Mutating a nanobody against the molybdopterin synthase sulfur carrier subunit

Target, the molybdopterin synthase sulfur carrier subunit from Myxococcia: MAKVLIPVVFQGPTRGESEAIVEGDTIVACFDLVEEKFPGLRELVIDPATGEIHKFVKVTLNGELLERDAGTLAQSVSATDEIEVIAAIAGG

Starting nanobody, numbered sequentially along the chain: EVQLVESGGGVVQPGGSLRLSCAASGFTFSDGSMYWYRQAAGIERELIASIFINGFTIYADSVKGRFTISRDNSENTMYLQMNSLRAEDTGLYYCVKSERRRLAPGRWTPTAHWGQGTLVTVSS

Modelled complex:
Amino acid sequence: MAKVLIPVVFQGPTRGESEAIVEGDTIVACFDLVEEKFPGLRELVIDPATGEIHKFVKVTLNGELLERDAGTLAQSVSATDEIEVIAAIAGG
Amino acid sequence: EVQLVESGGGVVQPGGSLRLSCAASGFTFSDGSMYWYRQAAGIERELIASIFINGFTIYADSVKGRFTISRDNSENTMYLQMNSLRAEDTGLYYCVKSERRRLAPGRWTPTAHWGQGTLVTVSS
């Protein structure tokens, strides 16, 4: 199962949980499963109007920064992967 | 069907204030995030303010400290309070609402609804 790390500023929807363990096979599938567990979290990461990662968010896959465009969300994820969500906003 | 209607735009001098409204119909307002975009002539649309279902707000650097997004779920209305307006704030302001749509267990699709826009002109 892949691990999705959630920044403190987004932990309201998770009620303080810092990670989600999910069986997604792509970046977007992982965030869909995170949304199932924690309603509202997907929209904090992915802009629903454009399908791109929000400008105030960075996402890494095993430490490598992902591009923001919607095509990146189809990138493959394996069971040992770690996805980290980083909020690039003041007051975090 | 979901409809979003923006209002409150107009002509204002630099330094002035306006309050935009976005009235929603055809869905429960509190079940998605809401956004304000703006578009100046010849420029791509810019996301300027977001309000998420948990109440968290995000602003573009160009408007931070001058604009405040809010919503009133009892009136199905979102607002944008715009203070200290500048000439570069001139543009067409769009209300956008996300809708959480479940295609299957564990599969969600983002759906966004756009208003037609309200014009803000800041000129001396």

All structures and outcomes here were computed, not measured.

My read on the first mutant, F56V+I58W, was a probable loss in predicted affinity. In the parent, these CDR2 residues covered a hydrophobic patch, binder F56 against target V9 and I89, and binder I58 against target F56 and I89. The mutant could not be placed reliably on the target. Shrinking one side chain while enlarging its neighbour may have spoiled the fit, though both stayed hydrophobic.

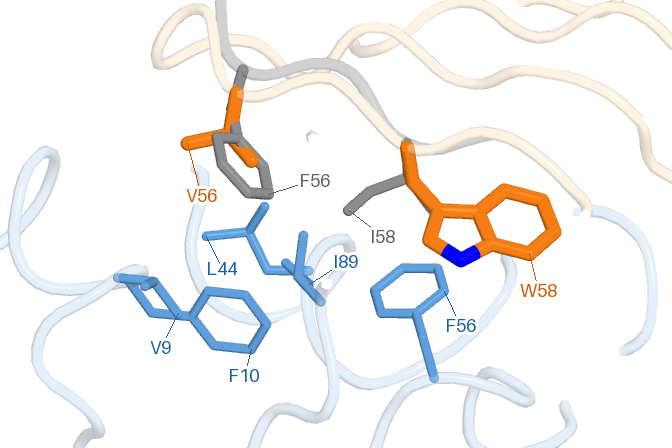
F56V+I58W near target V9, F10, L44, F56 and I89, with old side chains gray, new ones orange and target residues blue. The close-ups each come from a single predicted structure, whose polar contacts are dashed; some don't hold up in repeat predictions, and the text doesn't count them.

The computed binding call for S33H+R102H was a loss. S33 in CDR1 had hydrogen-bonded to target E43 through both backbone and side chain, and R102 in CDR3 had formed a salt bridge with target E36. No dependable pose emerged. Histidine is bulkier than serine and, unlike arginine, mostly uncharged, so either glutamate could have lost its partner.

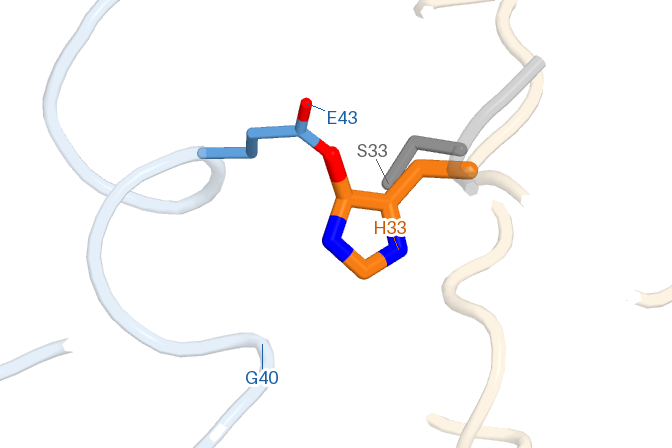
S33H beside target G40 and E43.

The predicted effect of R100L+W108K was weaker binding. In CDR3, R100 had paired with target E35 and rested on P39, while W108 lay across target D32, E35 and E36 and hydrogen-bonded to E36. The mutant's placement was uncertain. Leucine cannot form a salt bridge, and lysine, though suited to an acidic helix by charge, lacks tryptophan's broad face.

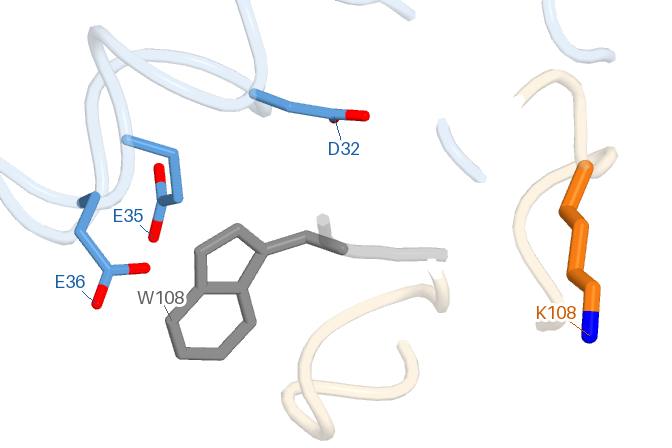
W108K overlaid on the parent's pose, with target D32, E35 and E36.

The F52Y+R102G mutant showed reduced binding in the prediction. F52 in CDR2 had nestled against target E43, L44 and F56, where an added hydroxyl might be hard to bury. Glycine at binder position 102 removed the charge that paired with target E36. Without a trustworthy complex, I could not separate the two effects.

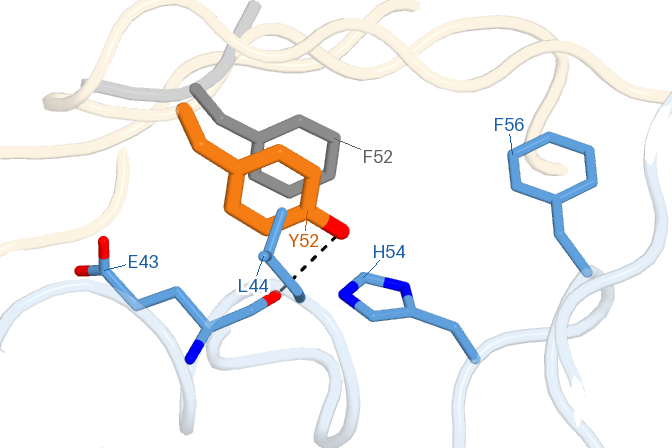
F52Y among target E43, L44, H54 and F56.

I read F52R+G106H as a probable drop in modelled affinity. Arginine put a charge where the binder's ring had met target L44 and F56. Histidine added bulk at a CDR3 glycine whose backbone hydrogen-bonded to target E36. Either could explain why the mutant found no convincing pose.

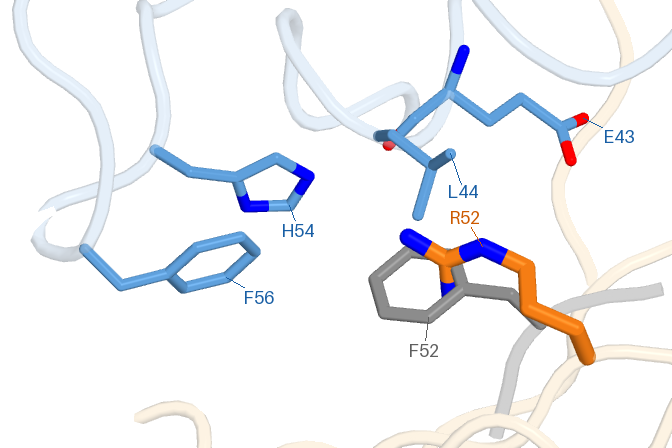
F52R laid onto the parent's pose, with target E43, L44, H54 and F56.

For I58M+W108K, the predicted binding call was a loss. Flexible methionine replaced the branched side chain on target F56 and I89, lysine replaced the ring on the acidic helix, and the binding mode became uncertain. A second loss involving W108K suggested that the tryptophan mattered, although both mutants carried another mutation.

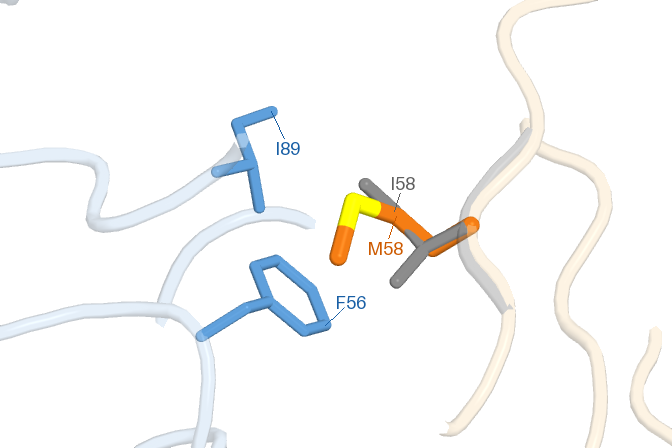
I58M superimposed on the parent's pose, with target F56 and I89.

The expected effect of N54F+S98R was that binding got weaker. N54 in CDR2 had only grazed target P13 and L44, whereas S98 in CDR3 hydrogen-bonded to target E43 and touched P48. Arginine might seem a good partner for glutamate, but no reliable pose resulted, perhaps because one or both larger side chains lacked room. The starting design was still the parent.

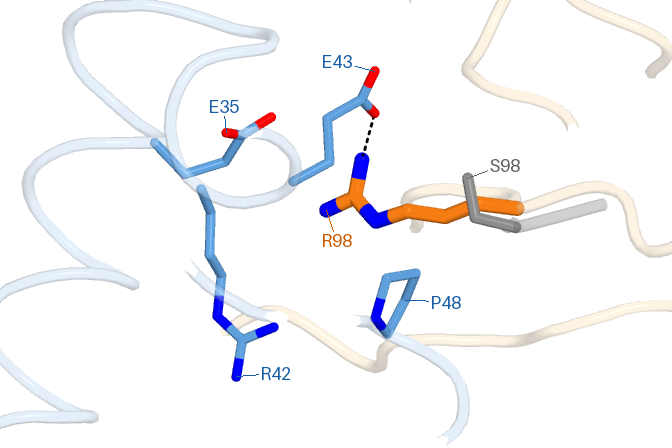
S98R with target E35, R42, E43 and P48.

The N54G+P110Y mutant showed greatly improved predicted binding and became the parent. In CDR3, P110 had leaned on target R42 and P48, and tyrosine kept those contacts while also reaching E43. Binder G54 made no steady contact. Elsewhere, binder W108 gained a backbone hydrogen bond to target D32 but stopped packing against E36, and binder R100 left target P39. The broader ring plausibly filled the interface better, though glycine may also have relaxed CDR2.

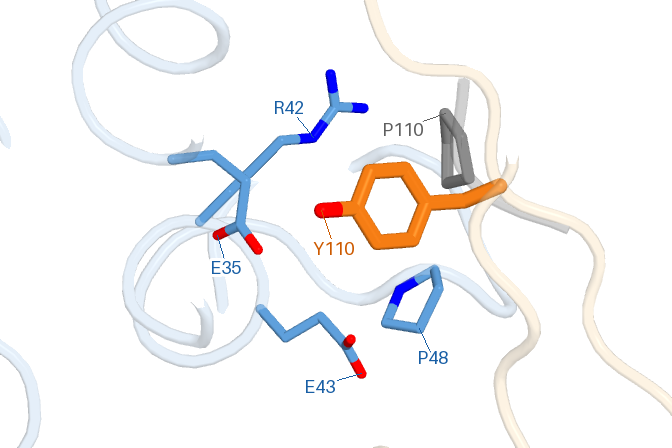
P110Y with target E35, R42, E43 and P48.

My read on W108R was a large loss in predicted affinity. The tryptophan had covered target D32 and E35, hydrogen-bonding to E36 and, through its own backbone, to D32. With arginine the nanobody had no well-defined pose. This mutation came alone, so the loss belonged to position 108. Positive charge apparently could not replace aromatic packing, even on an acidic surface.

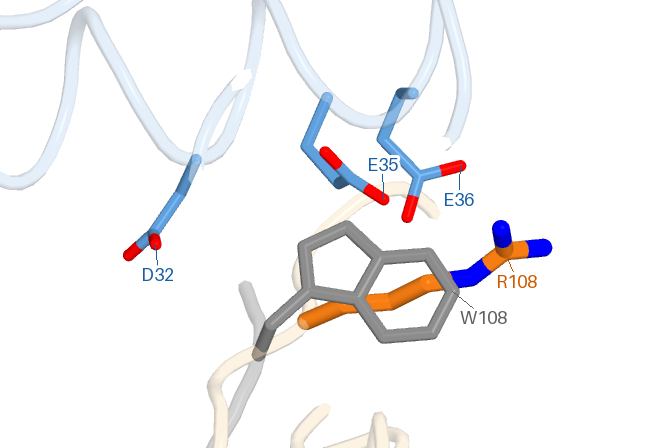
W108R against target D32, E35 and E36.

The computed binding call for V96Q+G106A was essentially no change, and the parent stayed. At the base of CDR3, glutamine only brushed target A49, as valine had. Binder A106 traded the backbone hydrogen bond to target E36 for contact with L33. Binder R100 gained packing against target E35, while framework Y37 let go of target D47 and A49, and binder W108 lost its bond to target D32. These changes may have roughly cancelled.

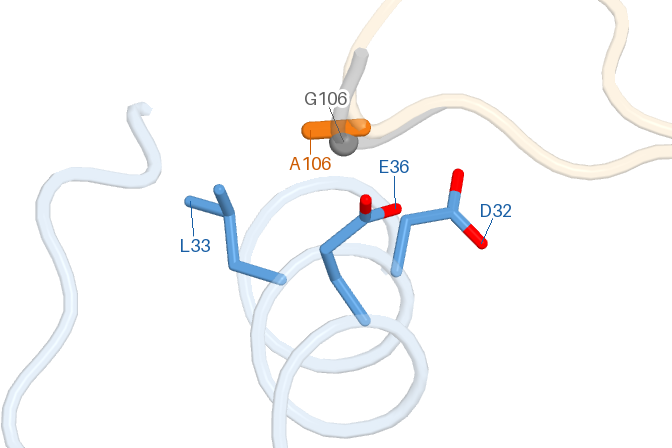
G106A near target D32, L33 and E36.

The modelled effect of G32K+G106N was weaker binding. G32 in CDR1 had skimmed target E43, and lysine found no lasting partner. Binder N106 settled on target L33 in place of bonding to E36. Binder R100 and Y110 gained contacts with target E35, but binder I53 left target G40 and the bond from W108 to target D32 went again. Since A106 had made a similar trade without net harm, I suspected the lysine or asparagine's greater size and polarity.

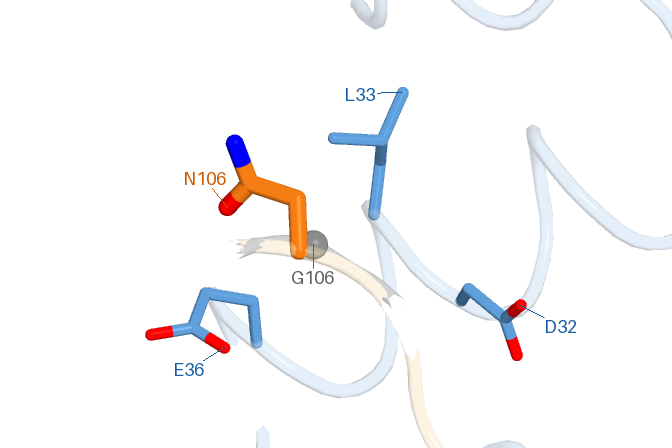
G106N near target D32, L33 and E36.

The A112Y mutant showed improved binding in the prediction and was carried forward. In the parent, this CDR3 alanine reached only target A49, whereas tyrosine spanned P48 and A49. Binder F56 also gained contact with target F56. Binder Y35 came off target P48, and binder Y37 off target D47 and A49, so the new ring seemed to take over this loop. Aromatic rings often sit well against proline, which may explain the net gain.

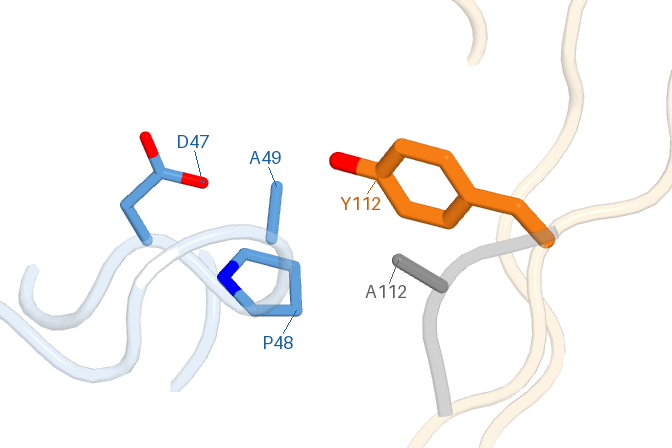
A112Y beside target D47, P48 and A49.

I read T57I+R107Y as a steep fall in computed affinity. Position 57 in CDR2 had no stable target contact as either residue. R107 in CDR3 had lightly touched target D32, tyrosine held no contact, and binder Y112 slipped off target A49. Removing a positive charge near the acidic helix may have hurt, but the contacts did not explain so large a loss.

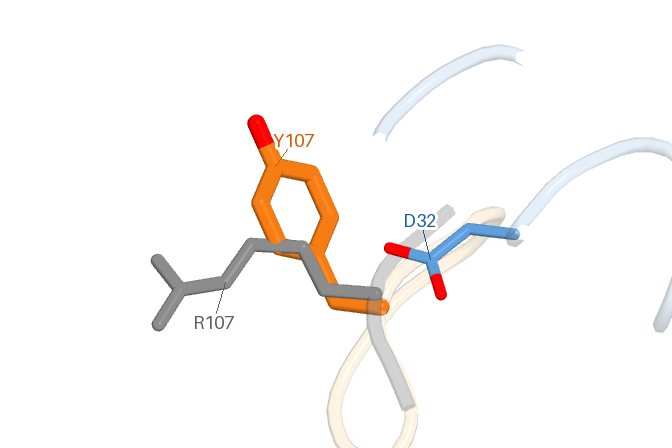
R107Y with target D32.

The predicted binding call for P105K+R107Y was a loss. In CDR3, P105 had made no steady contact and lysine only just reached target E36. Binder Y107 grazed target D32, as arginine had, and also E36. R107Y had now appeared in two losing mutants, hinting that the arginine was useful, though losing proline could also have loosened the loop. These faint contacts settled nothing.

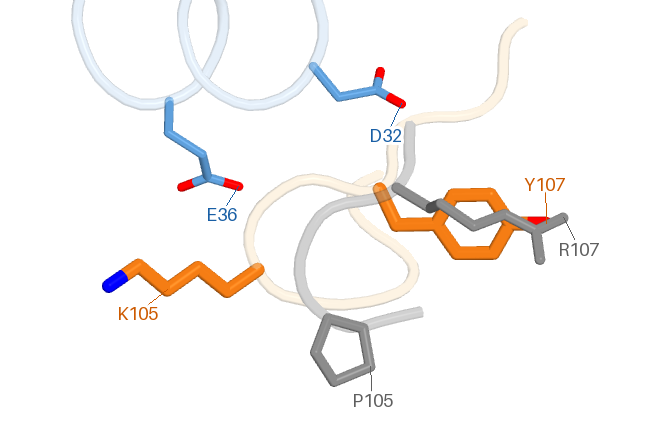
P105K+R107Y with target D32 and E36.

The expected effect of S98Y+R100S was much weaker binding. These CDR3 mutations removed the serine that hydrogen-bonded to target E43 and the arginine that lay along E35 in a salt bridge. No credible complex was obtained. As with S98R, crowding at binder position 98 was plausible, but the missing charge could equally have been responsible.

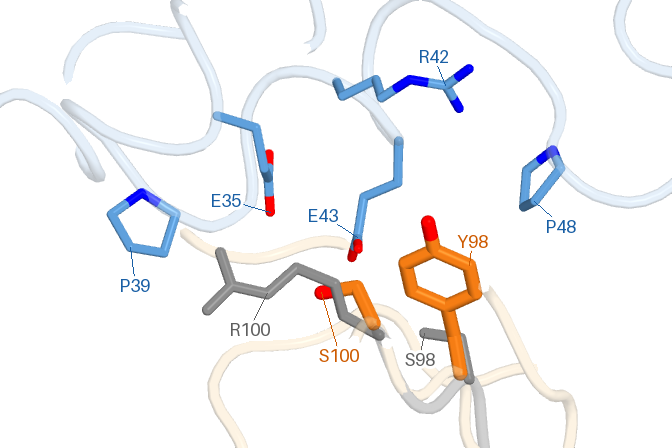
S98Y+R100S among target E35, P39, R42, E43 and P48.

The I58L+Y110R mutant showed sharply reduced predicted binding. Binder I58 had rested on target F56, and binder Y110 on target R42, E43 and P48. The mutant's pose was unresolved. Arginine removed the ring and may have been repelled by target R42, while leucine's different branching could have disturbed the CDR2 fit.

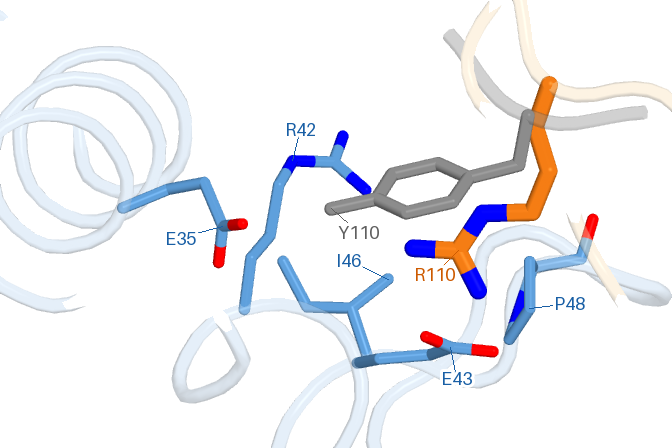
Y110R overlaid on the parent's pose, with target E35, R42, E43, I46 and P48.

My read on F52K+F56V was a large loss in modelled affinity. Binder F52 had lain against target E43, L44 and F56, and binder F56 against target F10, L44, F56 and I89. Without these CDR2 rings, the nanobody could not be positioned with confidence. A charged lysine and a short valine presumably covered the hydrophobic patch poorly.

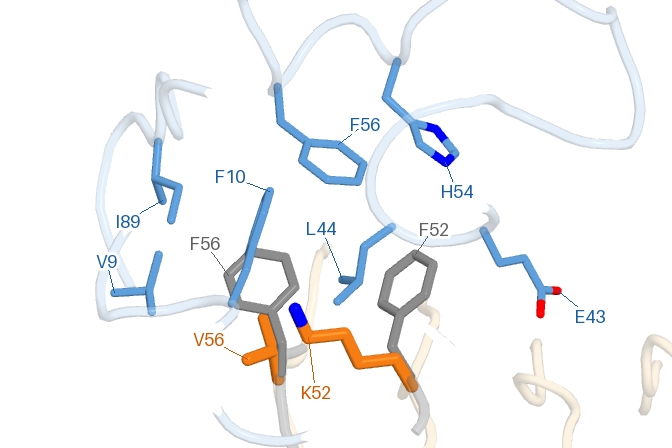
F52K+F56V laid onto the parent's pose, with target V9, F10, E43, L44, H54, F56 and I89.

The computed binding call for Y35N+T57I was a gain, and both mutations were kept. Y35 in CDR1 had hydrogen-bonded to target E43, yet neither new residue touched the target steadily. Binder R100 gained a hydrogen bond to the backbone of target E35, and the backbone of binder W108 bonded to target D32 and R42, while binder Y110 came off R42. A smaller residue at 35 may have let CDR3 resettle, but neither mutation was isolated. T57I was at least tolerable here, which pointed further toward R107Y in the earlier pairing.

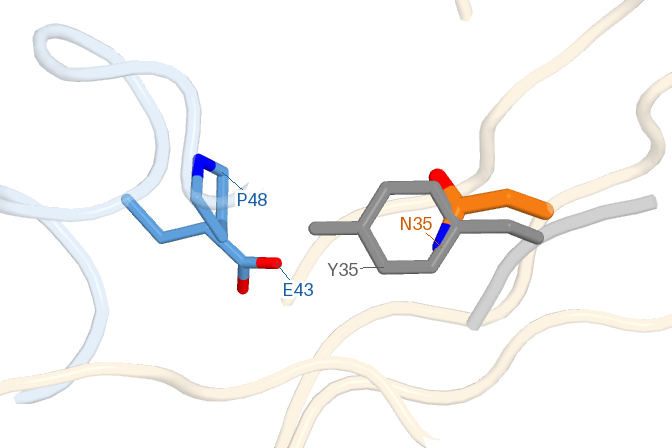
Y35N with target E43 and P48.

The best design overall was Y35N+N54G+T57I+P110Y+A112Y. It had a confidently modelled interface and was predicted to bind far better than the start.

Final nanobody: EVQLVESGGGVVQPGGSLRLSCAASGFTFSDGSMNWYRQAAGIERELIASIFIGGFIIYADSVKGRFTISRDNSENTMYLQMNSLRAEDTGLYYCVKSERRRLAPGRWTYTYHWGQGTLVTVSS

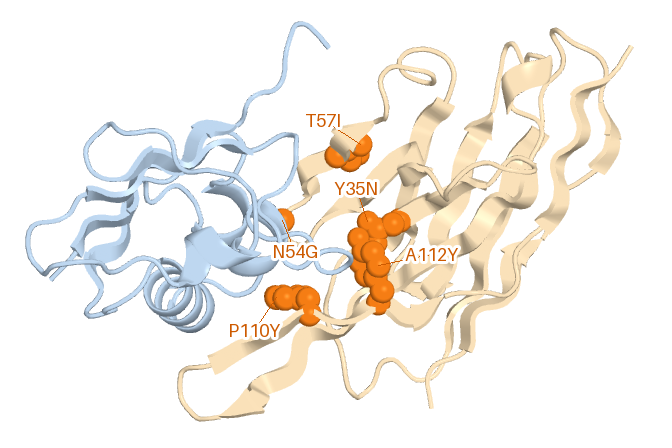
The final complex, with the target pale blue, the binder pale orange and side chains that differ from the start as orange spheres.

Across the target's hydrophobic patch of V9, F10, L44, F56 and I89, the predictions favored phenylalanines at binder positions 52 and 56, supported by I58. Along the acidic helix, they favored binder R100 and R102 paired with target E35 and E36, and tryptophan at 108 lying over them. Target E43 was served by small hydrogen-bonding residues, binder S33 and S98. Around target P48 and A49, the preference was for tyrosines at binder positions 110 and 112. Only positions 108 and 112 were tested alone, and binder N35, G54 and I57 came through in favorable pairs without steady contacts of their own.

The predictions disfavored mutants that put lysine or arginine in place of the binder's rings at 52, 108 or 110, added bulk at 33 or 98, shrank 56, or removed the arginines at 100, 102 or 107. Despite the target's acidic face, they favored keeping the existing salt bridges and extending aromatic packing over adding positive charge.